Single replacements in a minibinder against an actinomycete N-acetyltransferase domain-containing protein

The surface covered by the binder ran from a group of helices, across a largely nonpolar stretch of β-sheet, to a loop rich in proline and aspartate. It belonged to an N-acetyltransferase domain-containing protein from Actinomycetes. The 63-residue minibinder lay against it mainly through its first and third helices.

Target sequence: MTSTLSAAAIESERVVVRKARDADRDGLIEVFTDPEVRRYLGGPRPRAQVEGFLDHLGAVEGGYVVADRETDAFFGMLALAPRDPDLPGHVTPEGGELELSYVLRQAAWGRGLAFEATTAVLRAAARELPEQPVLVVTQAANQAARKLAGRLGFEEVDTFEAHDAAQVLAVAPLGSFRE

Starting binder sequence: MTKKELLKKLRELRREYREEYGFEPEDPIEFFEFIKEKVKDDPEYLEYLPFFFAYIVFSYLFR

Backbone model:
């Protein structure tokens, strides 16, 4: 697939973006069950469902863990994968554009780690993948996510209703991240 | 197999699930097991099970 990265790990100053390991299990459960983390992501997921998909996590393409570069401590999850063309929020007629998503545990907030991790992943993708649009979709109420997308250079281009909330679609050309 | 063809197949599998059970697939693990059963005799789609799983999981986790 021309939409996935070949690197086993992407490093930046403070984080490594890598495939999940068994040691990440508790952190992954936390980010999908913590109501504060999930406020703009449809609320806490049932623990049994989260545990169930973790048994398959090694098969997840386009999904990564964000961890501390020095200690390997879990900070969160990041995905870079095609958006479903059956959902609203596209900038091409065929859909399936690359979509950036992320979630960090509360203890990792307020330190610039999401910006650092997303920047590193987008740069790696820009060097390896064909030129294409990249999307961010977030609830309109999620001001932190909208600000981070703006800092990355995404432009808000549409709004729509989904998952019982107003959503914002933002887009950037993948090539804009090469630096 | 192209990304477009795989997403078209996923759309088709969602429709088949809805026709069989009368509601949308909401449990990502249950839906992934449904997909595995539906494509079990098709080696081309079996090769792409990781794509289907990733897509289902990300749609569920980030919505």
């Amino acid at each position: 697939m021309t939409s996935t990265l070949s690197a086993a790990a992407i490093e930046s100053e403070r984080v490594v973006v890598r495939k999940a390991r068994d040691a990440d299990r508790d952190g992954l459960i936390e980010v999908f069950t913590d109501p504060e983390v999930r406020r703009y992501l449809g609320g806490p997921r049932p623990r049994a469902q989260v545990e169930g998909f973790l048994d398959h996590l090694g098969a997840v393409e386009g999904g990564y863990v964000v961890a501390d570069r020095e200690t390997d401590a879990f900070f969160g999850m990041l995905a870079l994968a095609p958006r479903d063309p059956d959902l609203p929020g596209h900038v091409t007629p065929e859909g399936g554009e690359l979509e950036l998503s992320y979630v960090l545990r509360q203890a990792a907030w307020g330190r610039g780690l999401a910006f650092e991790a997303t920047t590193a992943v987008l740069r790696a993708a820009a060097r390896e993948l064909p030129e294409q649009p990249v999307l961010v979709v977030t609830q309109a109420a999620n001001q932190a996510a909208r600000k981070l997308a703006g800092r990355l250079g995404f432009e808000e281009v549409d709004t729509f209703e989904a998952h019982d909330a107003a959503q914002v679609l933002a887009v950037a050309p993948l090539g804009s991240f090469r630096e | 197999m192209t990304k477009k063809e795989l997403l078209k197949k996923l759309r088709e599998l969602r429709r088949e699930y809805r026709e069989e059970y009368g509601f949308e697939p909401e449990d990502p693990i249950e839906f992934f097991e449904f997909i595995k059963e539906k494509v079990k005799d098709d080696p081309e789609y079996l090769e792409y099970l990781p794509f289907f799983f990733a897509y289902i999981v990300f749609s569920y986790l980030f919505r």

Nothing was measured in the laboratory, and every structure and effect described here came from computational prediction. Each mutant was made from, and compared with, the working design, meaning the best design up to that point.

The first mutant carried L7F in the binder's first helix, where leucine had rested against target P85. The replacement was predicted to stabilize the complex greatly, and the mutant became the working design. The phenylalanine kept P85 and also reached target P82 and D84. A broad, flat ring stacks well against prolines, which probably explained the gain, although contacts also shifted along the other binder helices.

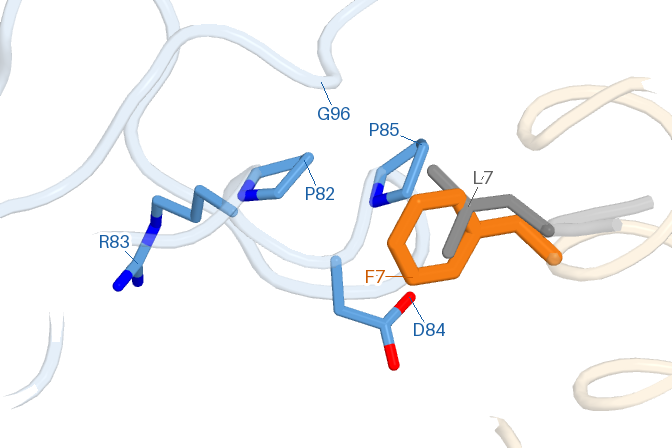
Binder replacement L7F beside target P82, D84 and P85, with the old side chain in gray, the new one in orange and target residues in blue. Only one of the repeated predictions is pictured each time, with dashes for its possible hydrogen bonds; the text follows the consensus of the predictions, so the two can differ.

Y60T replaced a third-helix tyrosine that lay against target F32, R45 and F53 and hydrogen-bonded to Q49. Predicted affinity was essentially unchanged, and the tyrosine stayed. Threonine lost the bond to Q49 but kept the same packing partners and the backbone hydrogen bonds to target R38 and R45, suggesting that the phenol ring was dispensable.

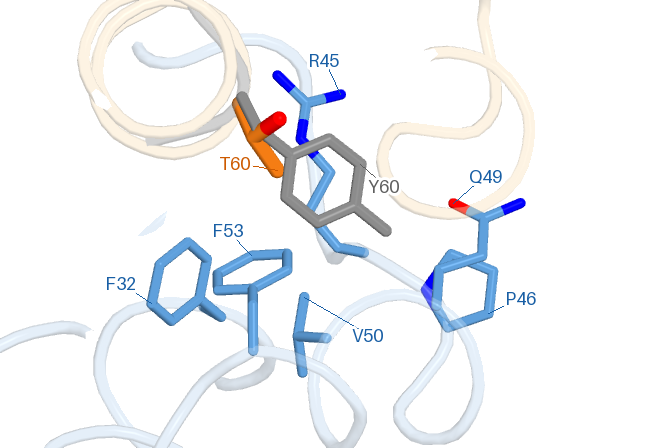
Binder replacement Y60T with target F32, R45, Q49 and F53.

Binder F62, which covered A79, S101, Y102 and V103 on the target's sheet, was changed in F62D. This mutant was predicted to bind about as tightly as the working design and was not kept. Aspartate gave up the sheet contacts and sat near the like charge of target E99. Both changes would ordinarily be unfavorable, so the contacts did not explain the tolerance.

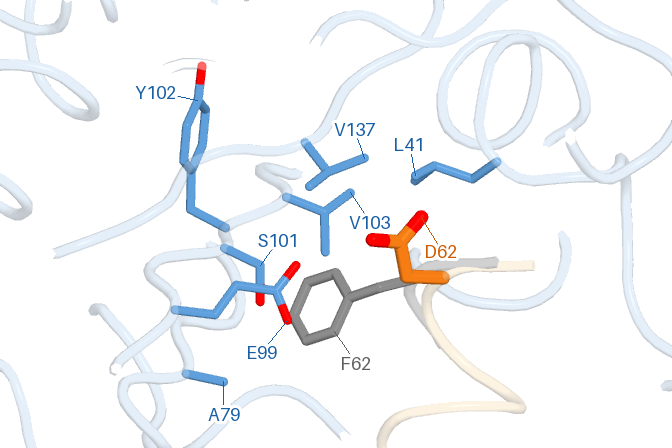
Binder replacement F62D with target A79, E99, S101, Y102 and V103.

In L61M, the residue replaced was a third-helix leucine that touched target F32, M77 and V103 and bonded through its backbone to R38. The predicted stability of the complex stayed about the same, and the working design stood. Methionine reproduced all of these contacts, as might be expected of a nonpolar side chain of similar size.

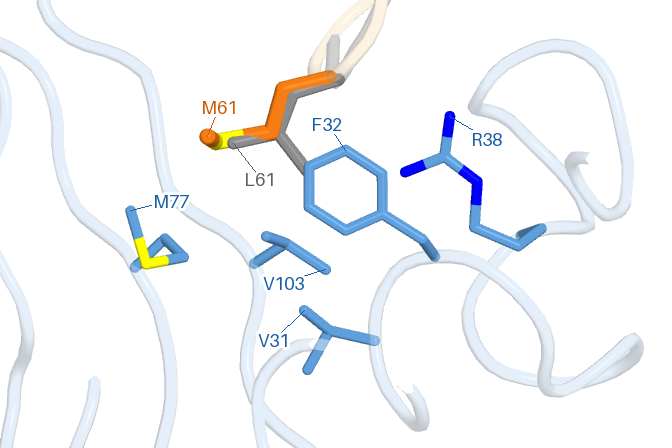
Binder replacement L61M among target F32, R38, M77 and V103.

Y55I altered a third-helix tyrosine that leaned on target P82 and hydrogen-bonded to its backbone. The replacement was predicted to impair binding and was dropped. Isoleucine touched target P82 and D84 but had no hydroxyl to offer, and the missing hydrogen bond was a plausible cause of the decline.

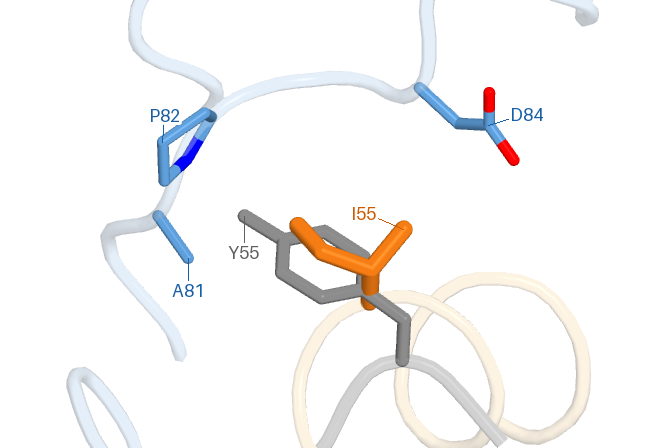
Binder replacement Y55I near target A81, P82 and D84.

F62M exchanged the binder phenylalanine lying over target A79, S101, Y102 and V103 for methionine. Predicted affinity was much lower, so phenylalanine was retained. Methionine only grazed target F32, L41, S101 and Y102. Lost packing on the sheet could not be the whole explanation, because aspartate had also lost it without penalty, and the difference between the two remained unexplained.

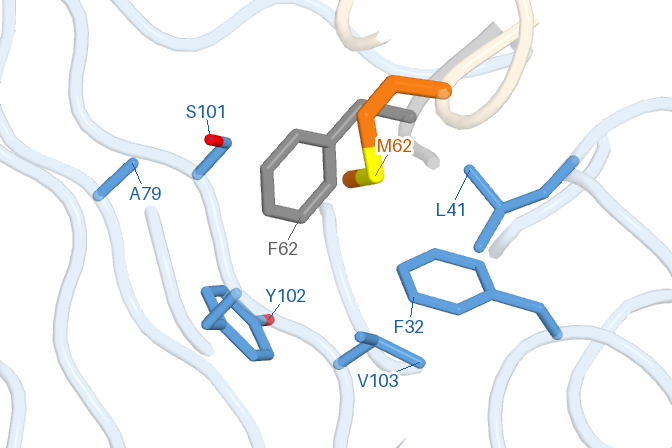
Binder replacement F62M with target F32, L41, S101, Y102 and V103.

With F7E, glutamate took the place of the binder ring that spanned target P82, D84 and P85. The mutant was predicted to bind far more weakly and was discarded. Glutamate touched only P85, and the hydrogen bond from binder Y55 to the target backbone disappeared. Reduced coverage of the loop was the likely cause, perhaps compounded by placing a negative charge near its aspartates.

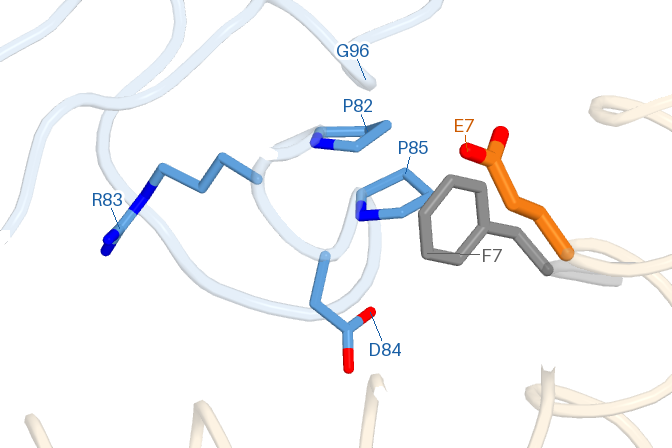
Binder replacement F7E beside target P82, R83, D84 and P85.

F7I put isoleucine in place of the same ring on target P82, D84 and P85. It was predicted to destabilize the complex severely, and F7 again stayed. Isoleucine met target P85 and E94, and the binder shifted its position on the target. Nonpolar character alone was apparently insufficient here, as a short, branched side chain could not cover the loop in the way the ring had.

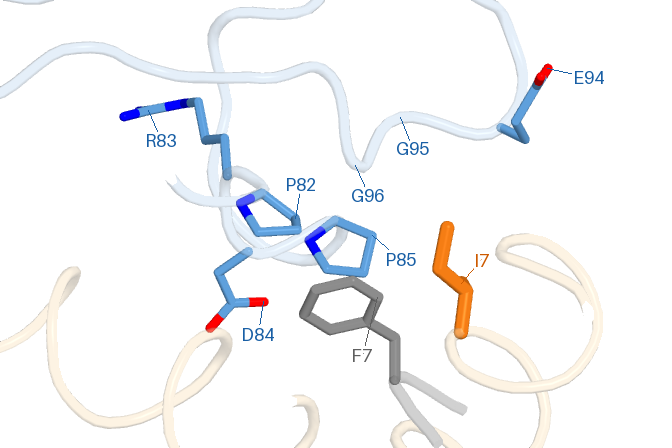
Binder replacement F7I with target P82, D84, P85 and E94.

V57M changed a third-helix valine that was in contact with target L57. Predicted affinity fell sharply, and the replacement was not carried forward. Methionine lay against target F53 instead, while binder P28 lost its contact with that residue and binder D27 lost target Q49. The longer side chain may have crowded its neighbors away from this target helix.

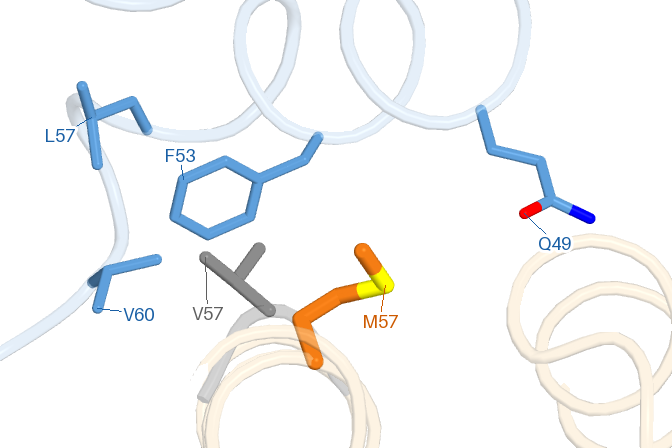
Binder replacement V57M near target Q49, F53, L57 and V60.

The same valine, next to target L57, became glutamine in V57Q. This replacement was also predicted to impair binding greatly, leaving valine in place. Glutamine likewise moved onto target F53, from which binder P28 and I29 both withdrew. Since a polar and a nonpolar replacement behaved alike, excess length or the loss of valine's branched shape seemed a better explanation than polarity.

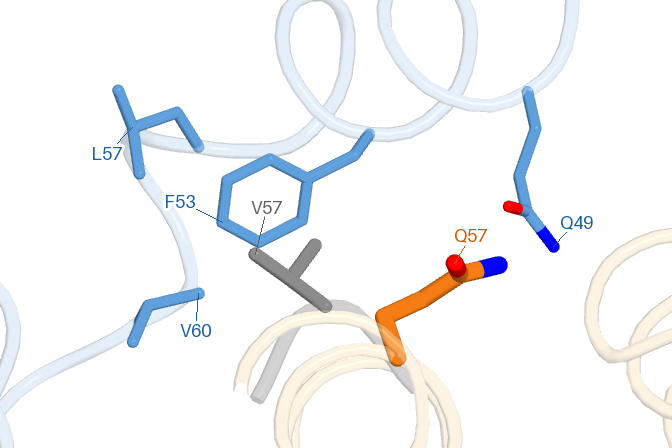
Binder replacement V57Q near target Q49, F53, L57 and V60.

F58Q replaced a third-helix phenylalanine seated on target V60, G62, G63, A79 and A81. The mutant was predicted to bind more weakly and was set aside. Glutamine made only glancing contact with A81. Glycines and alanines leave a shallow nonpolar floor that a large ring can cover, and a flexible amide was probably a poor match for it.

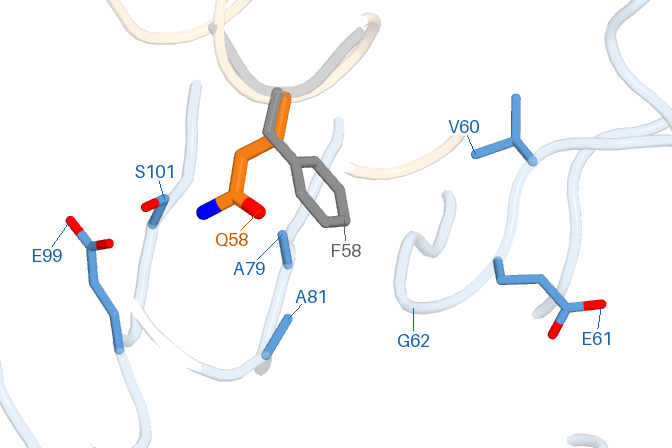
Binder replacement F58Q over target V60, G62, A79 and A81.

L61T placed threonine where the binder's leucine had touched target F32, M77 and V103. It was predicted to improve binding, and this mutant, carrying both L7F and L61T, became the working design. Threonine kept F32, M77 and the backbone bond to target R38 but no longer reached V103, while binder V57 gained contact with target F53. A smaller residue than leucine or methionine may have let the helix settle better, although the contacts gave no firm explanation.

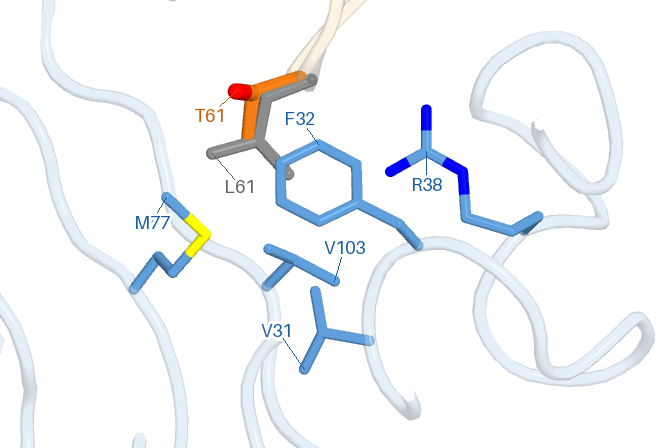
Binder replacement L61T among target F32, R38, M77 and V103.

On this background, F7S substituted serine for the binder ring lying across target P82, D84 and P85. Predicted affinity was lower, and the working design was unchanged. Serine touched P85 and hydrogen-bonded to target D84 and the backbone of D86, but binder R14 lost its salt bridges to those aspartates. The new bonds apparently did not make up for the ring and the ion pairs.

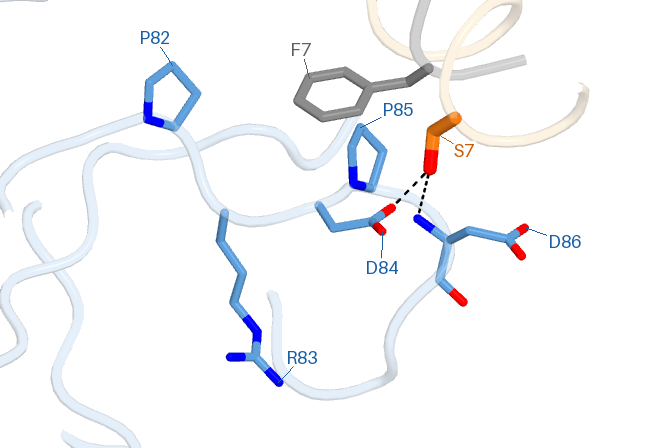
Binder replacement F7S beside target P82, D84, P85 and D86.

D27N removed the charge from an aspartate in the loop before the binder's second helix, where it touched target Q49. No appreciable change in binding was predicted, and aspartate was kept. Asparagine made the same contact, which suggested that the charge mattered little beside this neutral partner.

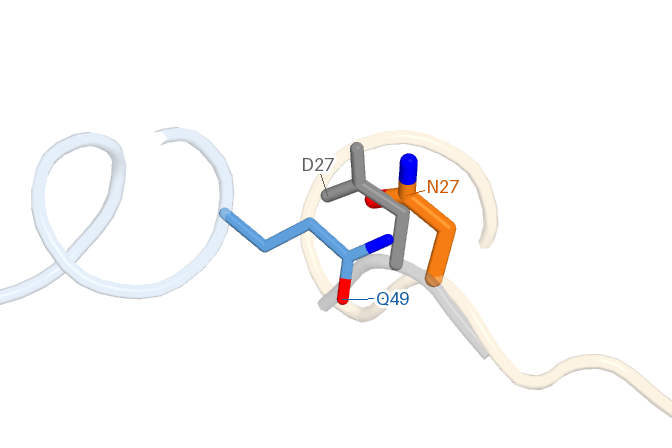
Binder replacement D27N next to target Q49.

S59Y enlarged a third-helix serine that had only brushed target R45. The complex was predicted to be about as stable as before, so the replacement was not adopted. Tyrosine reached target L87 and H163, but binder R63 lost L87 and binder V57 lost target F53. The added packing may simply have been traded for existing contacts.

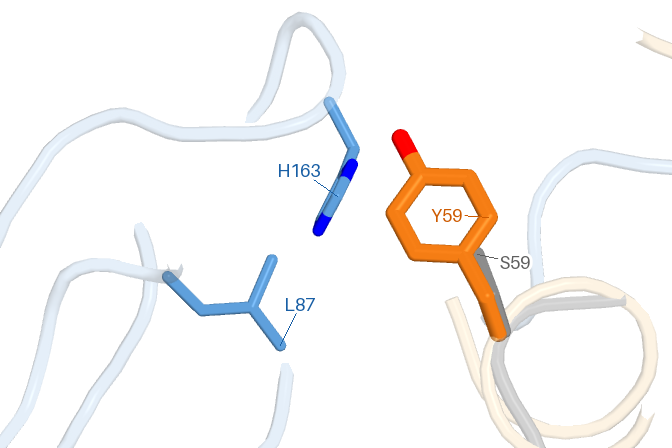
Binder replacement S59Y with target L87 and H163.

In the binder's second helix, I29L changed an isoleucine that rested on target G52 and F53. Predicted affinity remained similar, and isoleucine stayed. Leucine held G52 but not F53, implying that the latter contact was not essential by itself.

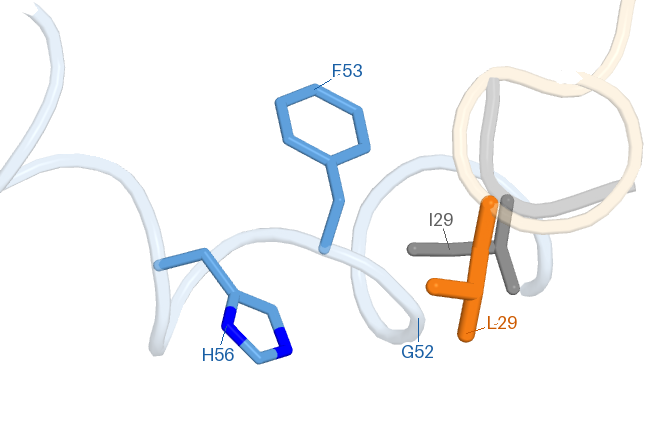
Binder replacement I29L against target G52, F53 and H56.

D27Q put glutamine in place of the binder's loop aspartate beside target Q49. It was predicted to have little effect on binding and was not retained. Glutamine formed a hydrogen bond to Q49 while binder Y60 lost its own bond to that residue, so one polar interaction probably just stood in for another.

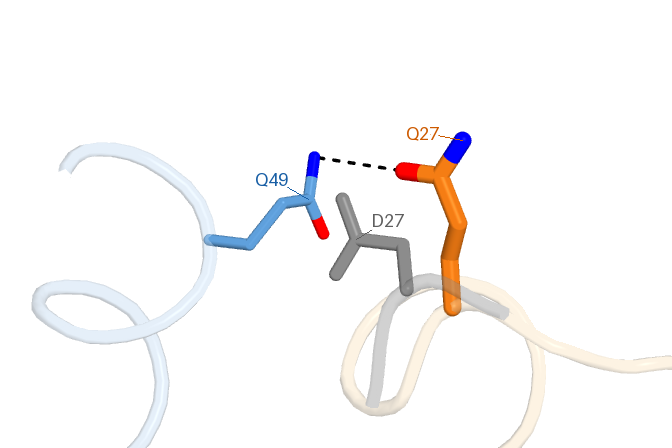
Binder replacement D27Q next to target Q49.

The best design overall carried L7F and L61T. It was predicted to bind far more tightly than the starting design, and its interface was modelled with confidence.

Final binder sequence: MTKKELFKKLRELRREYREEYGFEPEDPIEFFEFIKEKVKDDPEYLEYLPFFFAYIVFSYTFR

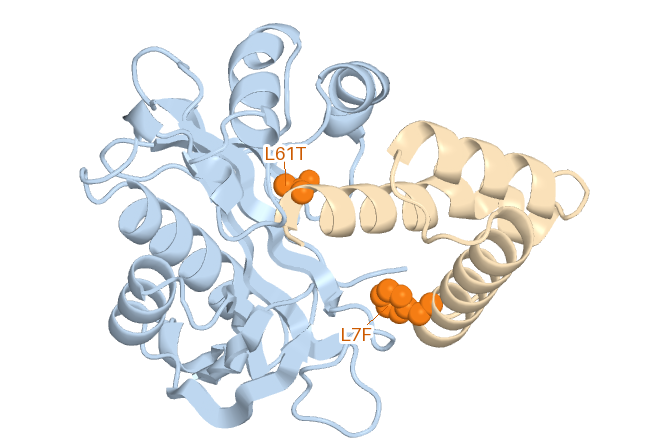
The final complex, with the target in pale blue, the binder in pale orange and the changed binder side chains, F7 and T61, as orange spheres.

Taken together, the predictions favored a binder that held the target's P82 to D86 loop while laying its third helix across the sheet and the adjoining helices. At the loop, they favored an aromatic ring at binder position 7, where phenylalanine outperformed leucine, isoleucine, glutamate and serine, and a tyrosine at position 55 able to bond to the target backbone. Binder R14 paired with the loop's aspartates, although it was never varied. Along the third helix, they favored a compact valine at position 57, a large nonpolar ring at 58 over the target's glycines and alanines, and a small threonine at 61 in preference to leucine or methionine.

The predictions argued against giving up the rings at binder positions 7, 55 and 58, against long, flexible side chains at 57, and against methionine at 62, where phenylalanine and aspartate fared alike. Binder positions 27, 29, 59 and 60 tolerated the replacements tried, but an added hydrogen bond at 27 or extra packing at 59 brought no predicted gain in affinity.